# Side-chain replacements in a minibinder against a GGDEF domain-containing protein

The target is a GGDEF domain-containing protein from Oceanisphaera profunda.

Target sequence: MLQECLKQAITLAQRIEIPLAVLFIDLNGFKQVNDTYGHEVGDCLLQQVKLLLRDSDTLARMGGDEFVALLTQVKDAEGVKQSMACIEAAMATPFQIQHHTLHCYVSQGAALYPEDGISALI

Starting minibinder sequence: PVLYIYKDGSVWVEDDNGEPRLLAQLPLDQAEAIRERLAPSGRDPELSFRTASGRRRVFRLRAAD

A model of the two together, with the target as the first chain:
């Protein structure tokens, strides 16, 4: 009985140390891509952005140029910073879609619950 | 917007039009730990984001059934 209570307490403490990592993404210029080249081109761009995420991660569009993702493969702030840096570096390279060379830059913010409920990690 | 964390480990958000969007499927142990941390409060914890462009967004976390 006591050993089981201790095991449960230790397990809960370990789980509490694994944060929920939320990534907010603004795709600068995405509306202009849709307005200039049409939504088919914009959808292809979004598919390429989704390829920058792991299969277990989902990119949810909030509206306009704004997206949210949950990073499921990171355990701390350093892992989040590394993911953000990789996404930012990949987005700095132009996209080739349907004979178009497109530039779309990312602005990112991140928060980790419970460790970091206030600030963006860039 | 509110991030809803369900007992089955799914995490959902409502988009700007109120439509539910699935963000992830968490391991059940992780989801349970987060939900237990959230459950006693009458207040939702807030996550504030500031992008390089200076735009600020606030998300709330809520355990859901």
């Amino acid at each position: 009985m006591l050993q089981e209570c201790l095991k449960q307490a230790i397990t809960l403490a370990q789980r509490i140390e694994i944060p929920l990592a939320v990534l907010f993404i603004d795709l600068n210029g995405f509306k202009q891509v849709n307005d200039t080249y049409g939504h088919e081109v914009g959808d292809c761009l979004l598919q390429q952005v989704k390829l920058l995420l792991r299969d277990s991660d989902t990119l949810a569009r909030m509206g306009g140029d704004e997206f949210v993702a949950l990073l499921t493969q990171v355990k701390d702030a350093e892992g989040v910073k590394q993911s953000m840096a990789c996404i930012e570096a990949a987005m700095a390279t132009p996209f080739q879609i349907q004979h178009h060379t497109l530039h779309c830059y990312v602005s990112q913010g991140a928060a980790l619950y419970p460790e970091d409920g206030i600030s963006a990690l860039i | 917007p509110v991030l809803y964390i369900y007992k089955d480990g799914s995490v959902w958000v409502e988009d700007d039009n109120g439509e539910p969007r699935l963000l992830a499927q968490l391991p059940l142990d992780q989801a349970e730990a987060i939900r237990e941390r959230l459950a006693p409060s009458g207040r939702d914890p807030e996550l504030s984001f500031r992008t390089a462009s200076g735009r600020r967004r606030v998300f709330r976390l809520r355990a859901a059934d």

All structures and binding effects here are computational predictions, and none comes from experiment.

## Mutant 1: Leu3Trp

Each mutant is compared with the template, the best design so far, which begins as the starting minibinder. Leu3, in the binder's first strand, rests against target Val22. Is Leu3Trp favorable or unfavorable for binding?

Prediction: Strongly unfavorable. No reliable complex emerges, perhaps because the bulky indole cannot fit where leucine sits.

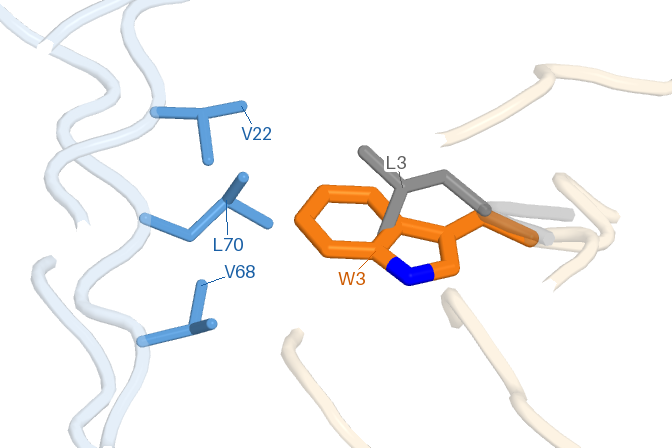
Leu3Trp with target Val22, Val68 and Leu70; close-ups show the old side chain in gray, the new one in orange and target residues in blue. These views use one predicted model apiece and draw its polar contacts as dashes; a bond that most other predictions lack is treated as absent in the text.

## Mutant 2: Glu32Arg

Glu32, on the binder's helix, only grazes target Arg15. Does Glu32Arg give the target a stronger partner than the template?

Prediction: No, a roughly equivalent one. Arginine makes no lasting contact, and binder Phe49 loses target Val22. Charge seems to matter little at this peripheral position.

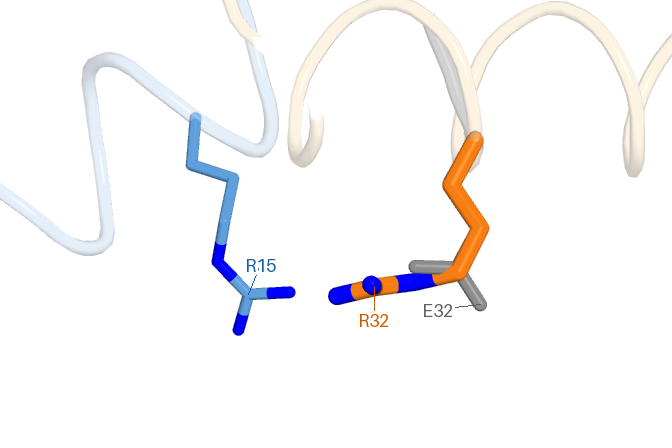
Glu32Arg with target Arg15.

## Mutant 3: Glu36Met

Glu36, also on the binder's helix, has no persistent contact with the target. Does Glu36Met damage binding?

Prediction: It does; binding suffers badly. The model cannot place the binder with confidence, and the contacts do not explain why.

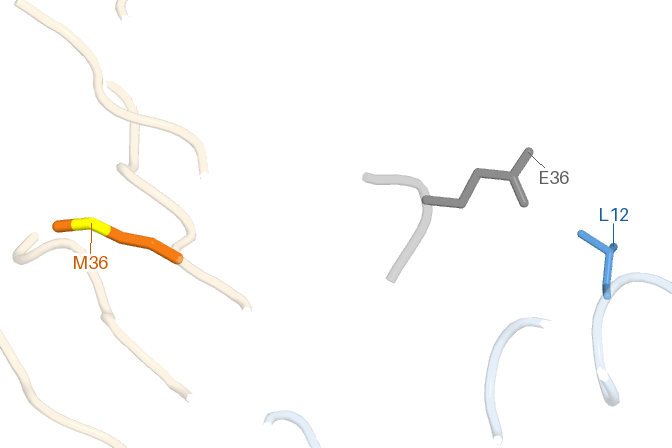
Glu36Met overlaid on the template's pose, with target Leu12.

## Mutant 4: Ser48Val

Ser48, in the binder's fourth strand, brushes target Gly117 through Ala120. Is Ser48Val neutral as far as binding goes?

Prediction: No, it is beneficial, and this mutant becomes the template. Valine has no consistent target contact, so the gain may be indirect. Beta-branched residues favor strands, and this one could steady the neighboring binder residues Leu47 and Phe49.

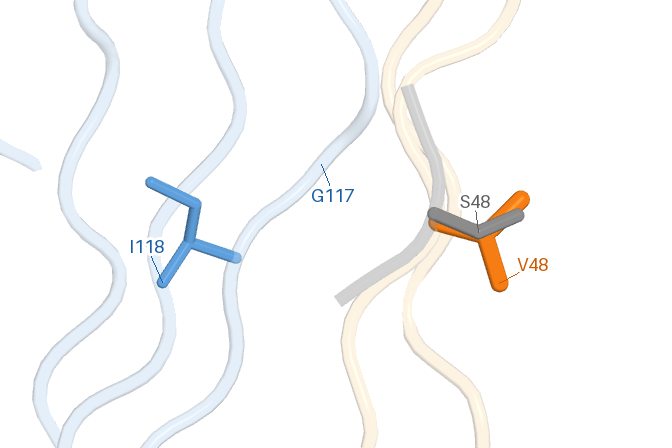
Ser48Val with target Gly117 and Ile118.

## Mutant 5: Phe49Tyr

Phe49, in the same binder strand, lies against target Val22, Phe24, Gly109, Ala110 and Ala111. Does Phe49Tyr do anything to binding?

Prediction: Yes, it weakens it greatly. Tyrosine meets target Phe24, Gln108 and Gly109 but leaves Val22 and the alanines, while binder Arg37 loses its salt bridge to target Glu17. The hydroxyl probably suits this nonpolar patch poorly and displaces the ring.

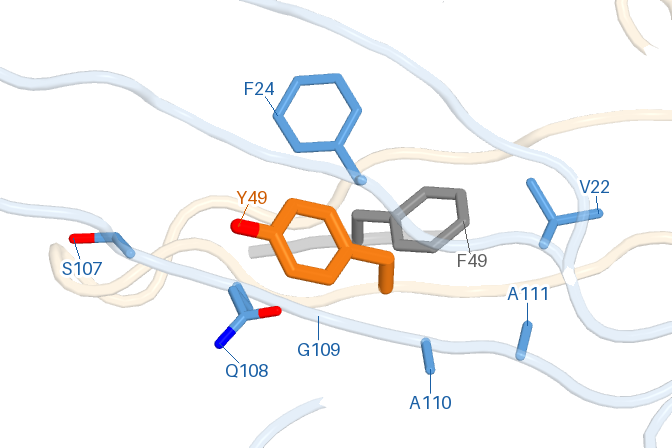
Phe49Tyr with target Val22, Phe24 and Ser107 through Ala111.

## Mutant 6: Ile34Val

Ile34, on the binder's helix, contacts target Leu20 and Tyr113. Is Ile34Val favorable or unfavorable?

Prediction: Neither; it looks neutral. Valine keeps Leu20 but loses Tyr113, and binder Leu23 loses target Leu70. A slightly smaller hydrophobic side chain appears sufficient.

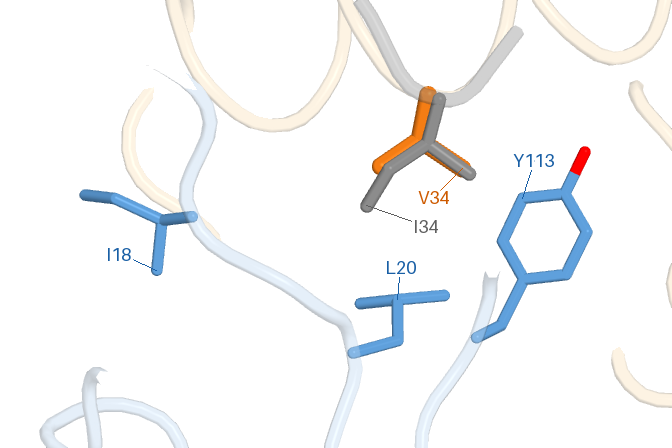
Ile34Val with target Ile18, Leu20 and Tyr113.

## Mutant 7: Gln30Phe + Ile34Lys + Leu61Gly

Binder Gln30 touches target Ile18 and hydrogen-bonds to the backbone of Pro19. Binder Ile34 and Leu61, the latter in the fifth strand, both contact target Leu20 and Tyr113. Do these replacements make a stronger partner?

Prediction: No, a far weaker one, with no dependable binding arrangement. Phenylalanine cannot make glutamine's hydrogen bond, lysine brings charge to a hydrophobic site, and glycine removes a side chain. Any of these could contribute.

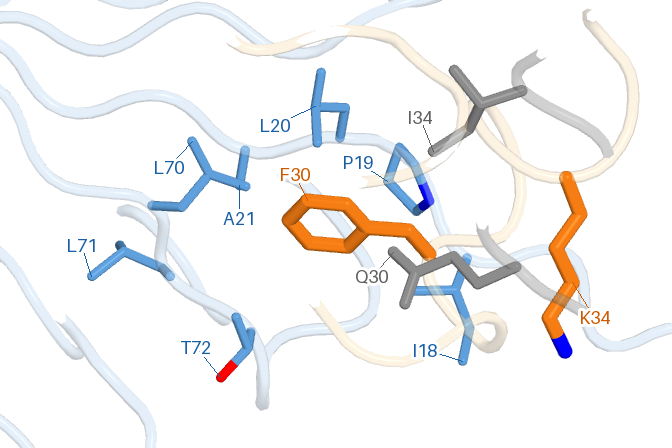
Gln30Phe + Ile34Lys overlaid on the template's pose, with target Ile18, Pro19, Leu20 and Leu70.

## Mutant 8: Arg21Gln + Ala24Gly + Leu38Ile

In the binder's third strand, Arg21 contacts target Ala60 and Ala24 contacts target Leu70. Leu38, on its helix, meets target Tyr113. Does this combination damage binding?

Prediction: It does not; binding improves, and the template now carries these replacements along with Val48. Gln21 and Gly24 only skim the target, while Ile38 keeps Tyr113. Binder Ile5, Phe49 and Thr51 gain target Leu20, Leu23 and Ser107, respectively, though binder Phe59 loses target Phe24. The binder may settle more snugly, but no single replacement can be credited.

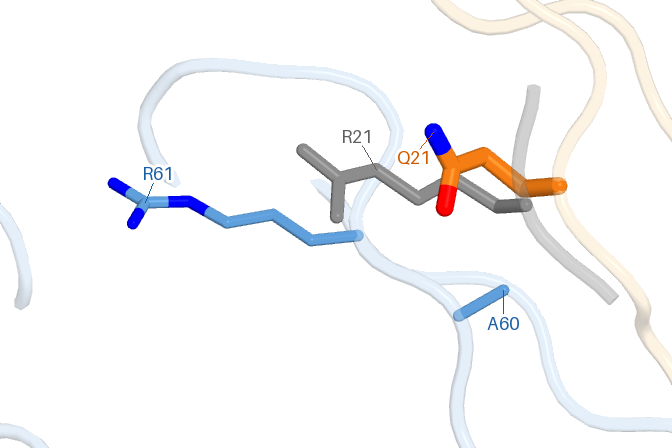
Arg21Gln with target Ala60 and Arg61.

## Mutant 9: Ala33Arg + Ile34Val + Pro45Ala

On the binder's helix, Ala33 makes no regular target contact, and Ile34 touches target Leu20 and Tyr113. Pro45, in a binder loop, also touches Tyr113. Is this set neutral for binding?

Prediction: No, it is detrimental. Arg33 reaches target Glu17 and hydrogen-bonds to the backbone of Gln14 and Ile16. Val34 and Ala45 keep Tyr113, but target Leu20 loses binder Val34 and Ile5. Binder Leu3 and Thr51 also shed contacts. The new hydrogen bonds apparently do not offset looser packing.

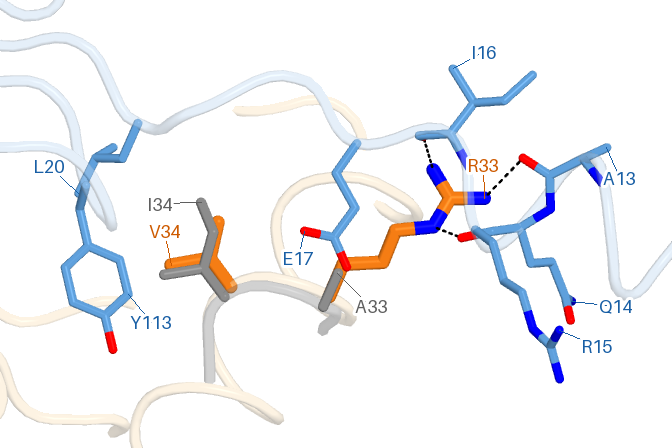
Ala33Arg + Ile34Val with target Gln14, Ile16, Glu17, Leu20 and Tyr113.

## Mutant 10: Leu22Phe + Arg37Met + Pro45Met

Binder Leu22, in the third strand, grazes target Ala60. Binder Arg37 forms a salt bridge with target Glu17 and lies along Tyr113 and Pro114, while binder Pro45 meets Tyr113. Do these replacements affect binding at all?

Prediction: Yes, they weaken it sharply. Phe22 stays marginal. Met37 contacts target Leu12, Ile16 and Pro114, without the salt bridge. Met45 adds target Ile118 and Ser119, and binder Asp44 and Glu46 form backbone hydrogen bonds nearby, but binder Ile5 loses target Leu20. Losing the charge pair may matter, although it is not tested alone.

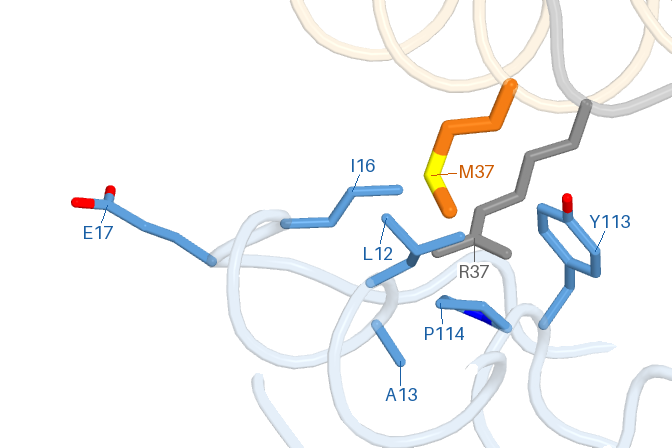
Arg37Met with target Leu12, Ile16, Glu17, Tyr113 and Pro114.

## Mutant 11: Ala33Arg

Binder Ala33 has no stable partner on the target. Is Ala33Arg alone favorable or unfavorable?

Prediction: Neither; it appears neutral. Arginine touches target Glu17 but approaches the like-charged Arg15, so attraction and repulsion may cancel. Mutant 9's decline therefore more likely involves Pro45Ala or the combination.

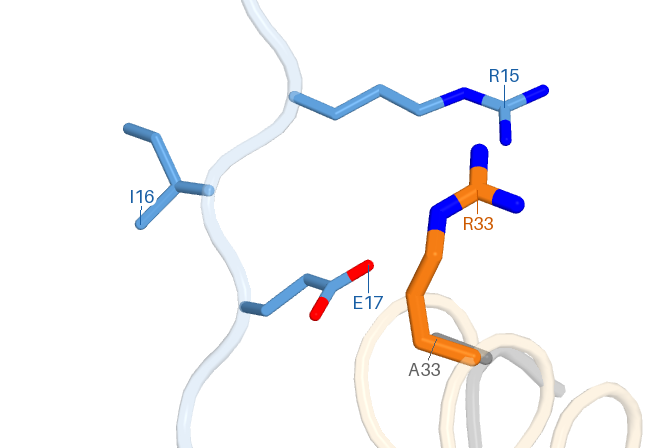
Ala33Arg with target Arg15, Ile16 and Glu17.

## Mutant 12: Asp29Glu + Ile34Val + Arg55Lys

Binder Asp29 lightly touches target Arg15, and binder Ile34 contacts target Leu20 and Tyr113. Arg55, in the binder's fifth strand, forms salt bridges with target Asp26 and Glu66. Do these replacements give the target a stronger partner?

Prediction: No, a comparable one. Glu29 remains peripheral, Val34 keeps both partners, and Lys55 preserves the salt bridges while adding target Phe24. Each replacement conserves charge or hydrophobicity, which probably explains the tolerance.

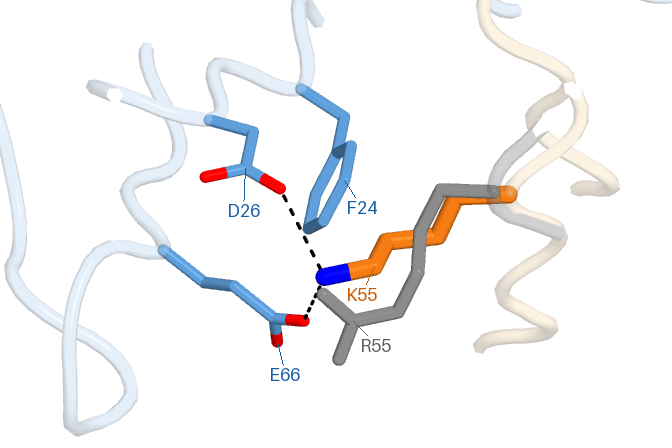
Arg55Lys with target Phe24, Asp26 and Glu66.

## Mutant 13: Glu46Arg

Glu46, in the binder's fourth strand, makes no sustained target contact. Does Glu46Arg damage binding?

Prediction: It does not; binding is stable. Arginine finds no partner either, so the reversed charge likely stays in solvent.

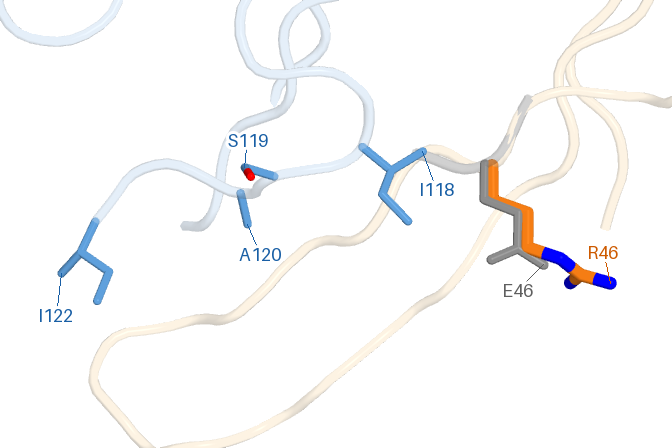
Glu46Arg with target Ile118, Ser119, Ala120 and Ile122.

## Mutant 14: Ile38Leu + Glu46Trp + Phe59Asn

Binder Ile38 contacts target Tyr113, and binder Glu46 has no regular partner. Phe59, in the binder's fifth strand, covers target Met62 and Val68. Is this combination neutral?

Prediction: No, it is highly detrimental, leaving the binder's placement uncertain. Position 38 holds leucine in earlier templates and position 46 tolerates arginine. Suspicion thus falls on the small, polar Asn59 facing a hydrophobic surface, though Trp46 is not ruled out.

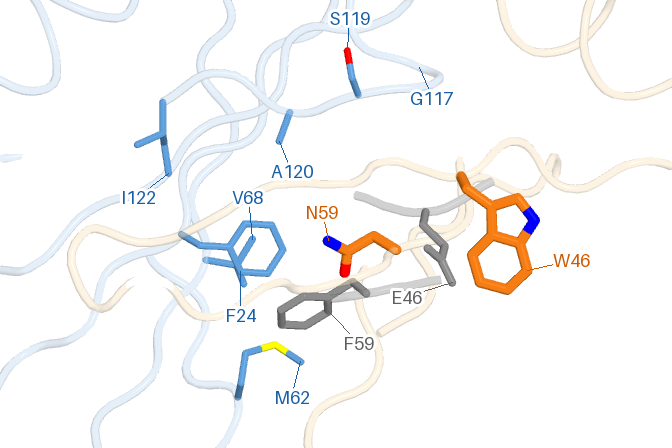
Glu46Trp + Phe59Asn with target Phe24, Met62, Val68 and Ala120.

## Mutant 15: Leu61His

Binder Leu61 sits against target Leu20 and Tyr113. Does Leu61His do anything to binding?

Prediction: Yes, it weakens it severely. Histidine retains only Tyr113. Binder Ile5 also loses target Leu20 and binder Leu26 loses target Leu70, although binder Phe59 regains target Phe24. A flat, polar ring seems a poor substitute for leucine beside Leu20.

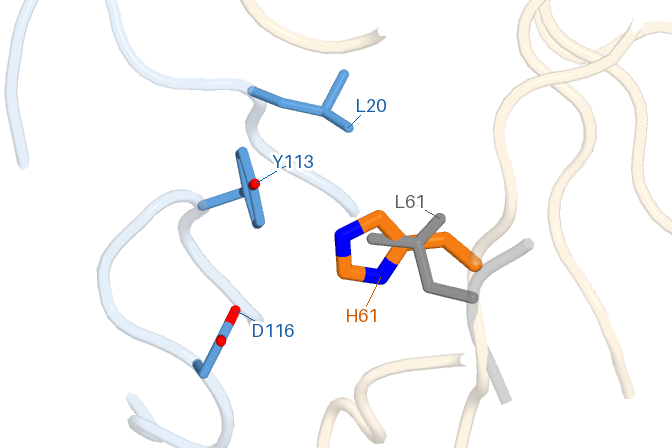
Leu61His with target Leu20, Tyr113 and Asp116.

## Mutant 16: Asp16Ala + Gln30Val + Ile38Pro

Binder Asp16, in a loop near the like-charged target Glu66, touches target Met62 and shares a backbone hydrogen bond with it. Binder Gln30 hydrogen-bonds to the backbone of target Ile18 and Pro19, and binder Ile38 contacts target Tyr113. Is this set favorable or unfavorable?

Prediction: Very unfavorable. Ala16 keeps only the backbone bond, Val30 and Pro38 disengage, and binder Ile5 loses target Leu20. Valine lacks glutamine's amide and proline may distort the helix, plausibly outweighing any relief of charge repulsion.

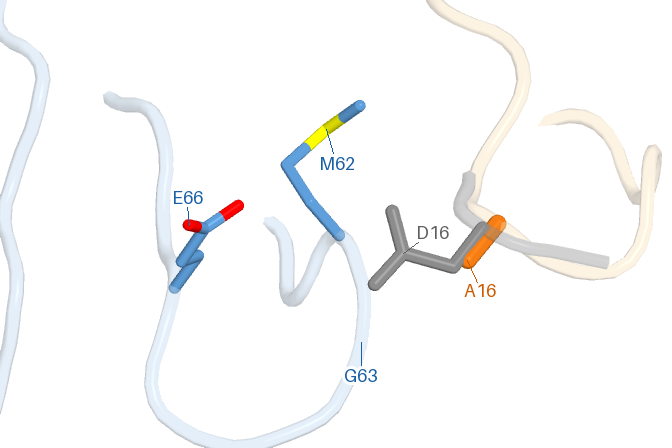
Asp16Ala with target Met62, Gly63 and Glu66.

## Mutant 17: Val11Leu + Leu47Phe + Phe49Tyr

Val11, in the binder's second strand, touches target Leu70. Binder Leu47 and Phe49 share target Val22 and Ala111, and Phe49 also reaches target Leu23, Phe24 and Ala110. Do these replacements make a stronger partner?

Prediction: No, a weaker one. Leu11 keeps Leu70, Phe47 contacts target Ala111 and Tyr113, and Tyr49 meets target Phe24 and Gly109 while hydrogen-bonding to Asp26. Despite some gains elsewhere, binder positions 3, 47 and 49 all lose target Val22. As in mutant 5, tyrosine seems to draw the ring away from its hydrophobic seat.

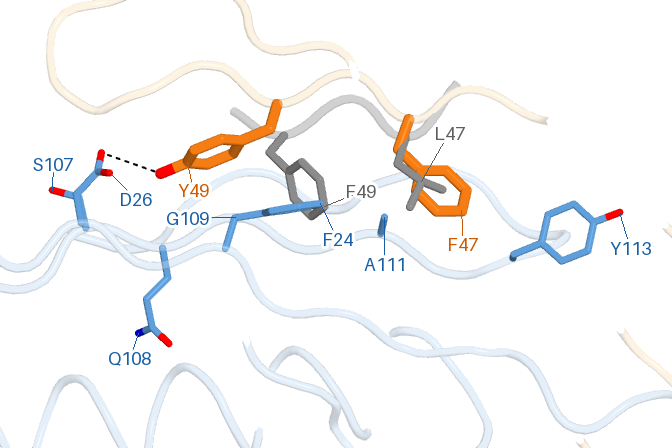
Leu47Phe + Phe49Tyr with target Phe24, Asp26, Gly109, Ala111 and Tyr113.

## Mutant 18: Leu47Lys + Phe49Met + Leu61Gly

Binder Leu47 and Phe49 cover the patch around target Val22 and Ala111, while binder Leu61 contacts target Leu20 and Tyr113. Does this combination damage binding?

Prediction: It does; binding suffers heavily, and no trustworthy complex forms. Adding a charge, removing an aromatic ring and deleting a side chain could each disrupt hydrophobic packing.

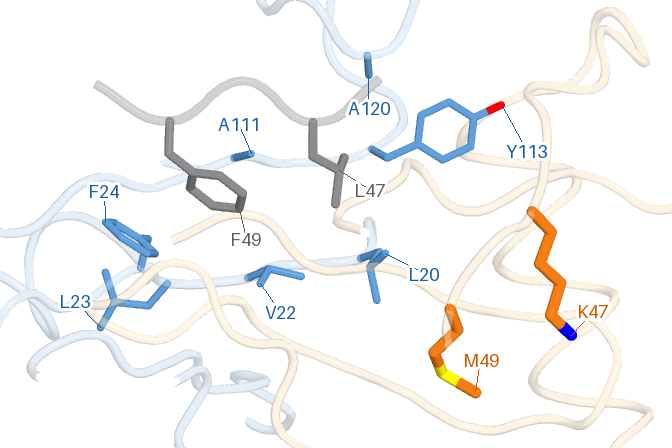
Leu47Lys + Phe49Met overlaid on the template's pose, with target Val22, Phe24 and Ala111.

## Mutant 19: Leu3Gln + Ala33Arg + Leu47Thr

Binder Leu3 and Leu47 both contact target Val22, with Leu47 also on Ala111; binder Ala33 lacks a regular partner. Is this set neutral for binding?

Prediction: No, it is markedly detrimental. Gln3 and Thr47 hydrogen-bond to target Tyr113, and Arg33 lies against target Arg15. Thr47 leaves Val22, and binder Ile5, Leu26 and Ile34 lose hydrophobic contacts, while binder Val11 and Phe59 gain some. Since Ala33Arg alone looks neutral, the polar substitutes for leucine are the likelier cause.

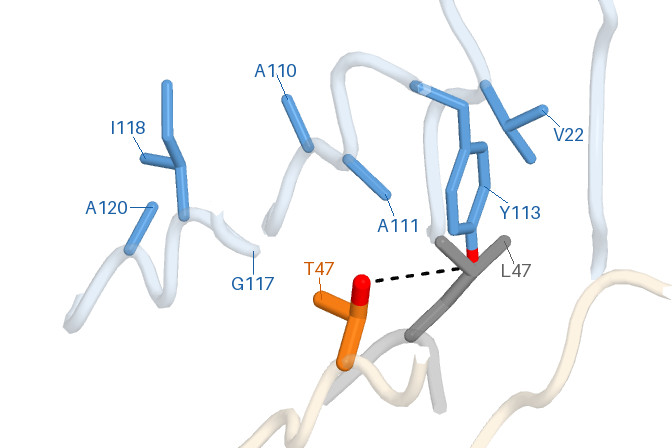
Leu47Thr with target Val22, Ala111, Tyr113 and Gly117.

## The resulting design: Arg21Gln + Ala24Gly + Leu38Ile + Ser48Val

Mutant 8 is the best overall, with a confidently modeled interface and better predicted binding than the starting minibinder.

Final sequence: PVLYIYKDGSVWVEDDNGEPQLLGQLPLDQAEAIRERIAPSGRDPELVFRTASGRRRVFRLRAAD

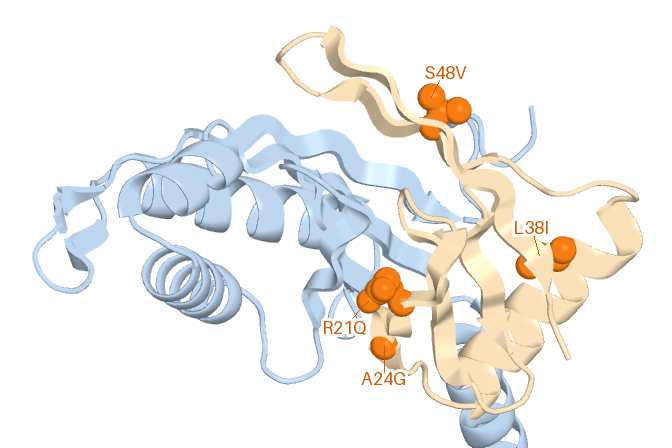
The whole final complex, with the target in pale blue, the binder in pale orange and side chains that differ from the start as orange spheres.

## What this target wants from a binder

The predictions favor close-fitting hydrophobic side chains across the target's strands. Binder Leu3, Leu47 and Phe49 surround target Val22, and binder Ile34 and Leu61 span target Leu20 and Tyr113. Binder Phe59 covers target Met62 and Val68. Position 34 also accepts valine, and leucine or isoleucine at 38 reaches Tyr113.

Around this core, the favored designs keep binder Gln30 for hydrogen bonds to the target backbone and binder Arg37 opposite target Glu17. They also keep a positive charge at binder position 55, arginine or lysine, facing target Asp26 and Glu66. This evidence comes only from combined replacements. Valine at binder position 48 is predicted to help, possibly by supporting its strand.

The predictions argue against tryptophan at binder position 3, tyrosine at 49, histidine at 61 and, for unclear reasons, methionine at 36. Combinations that put polar residues or glycine into the hydrophobic core, or proline into the helix, also fare poorly, even when new hydrogen bonds appear. Arginine at binder position 32, 33 or 46 is tolerated but brings no predicted gain.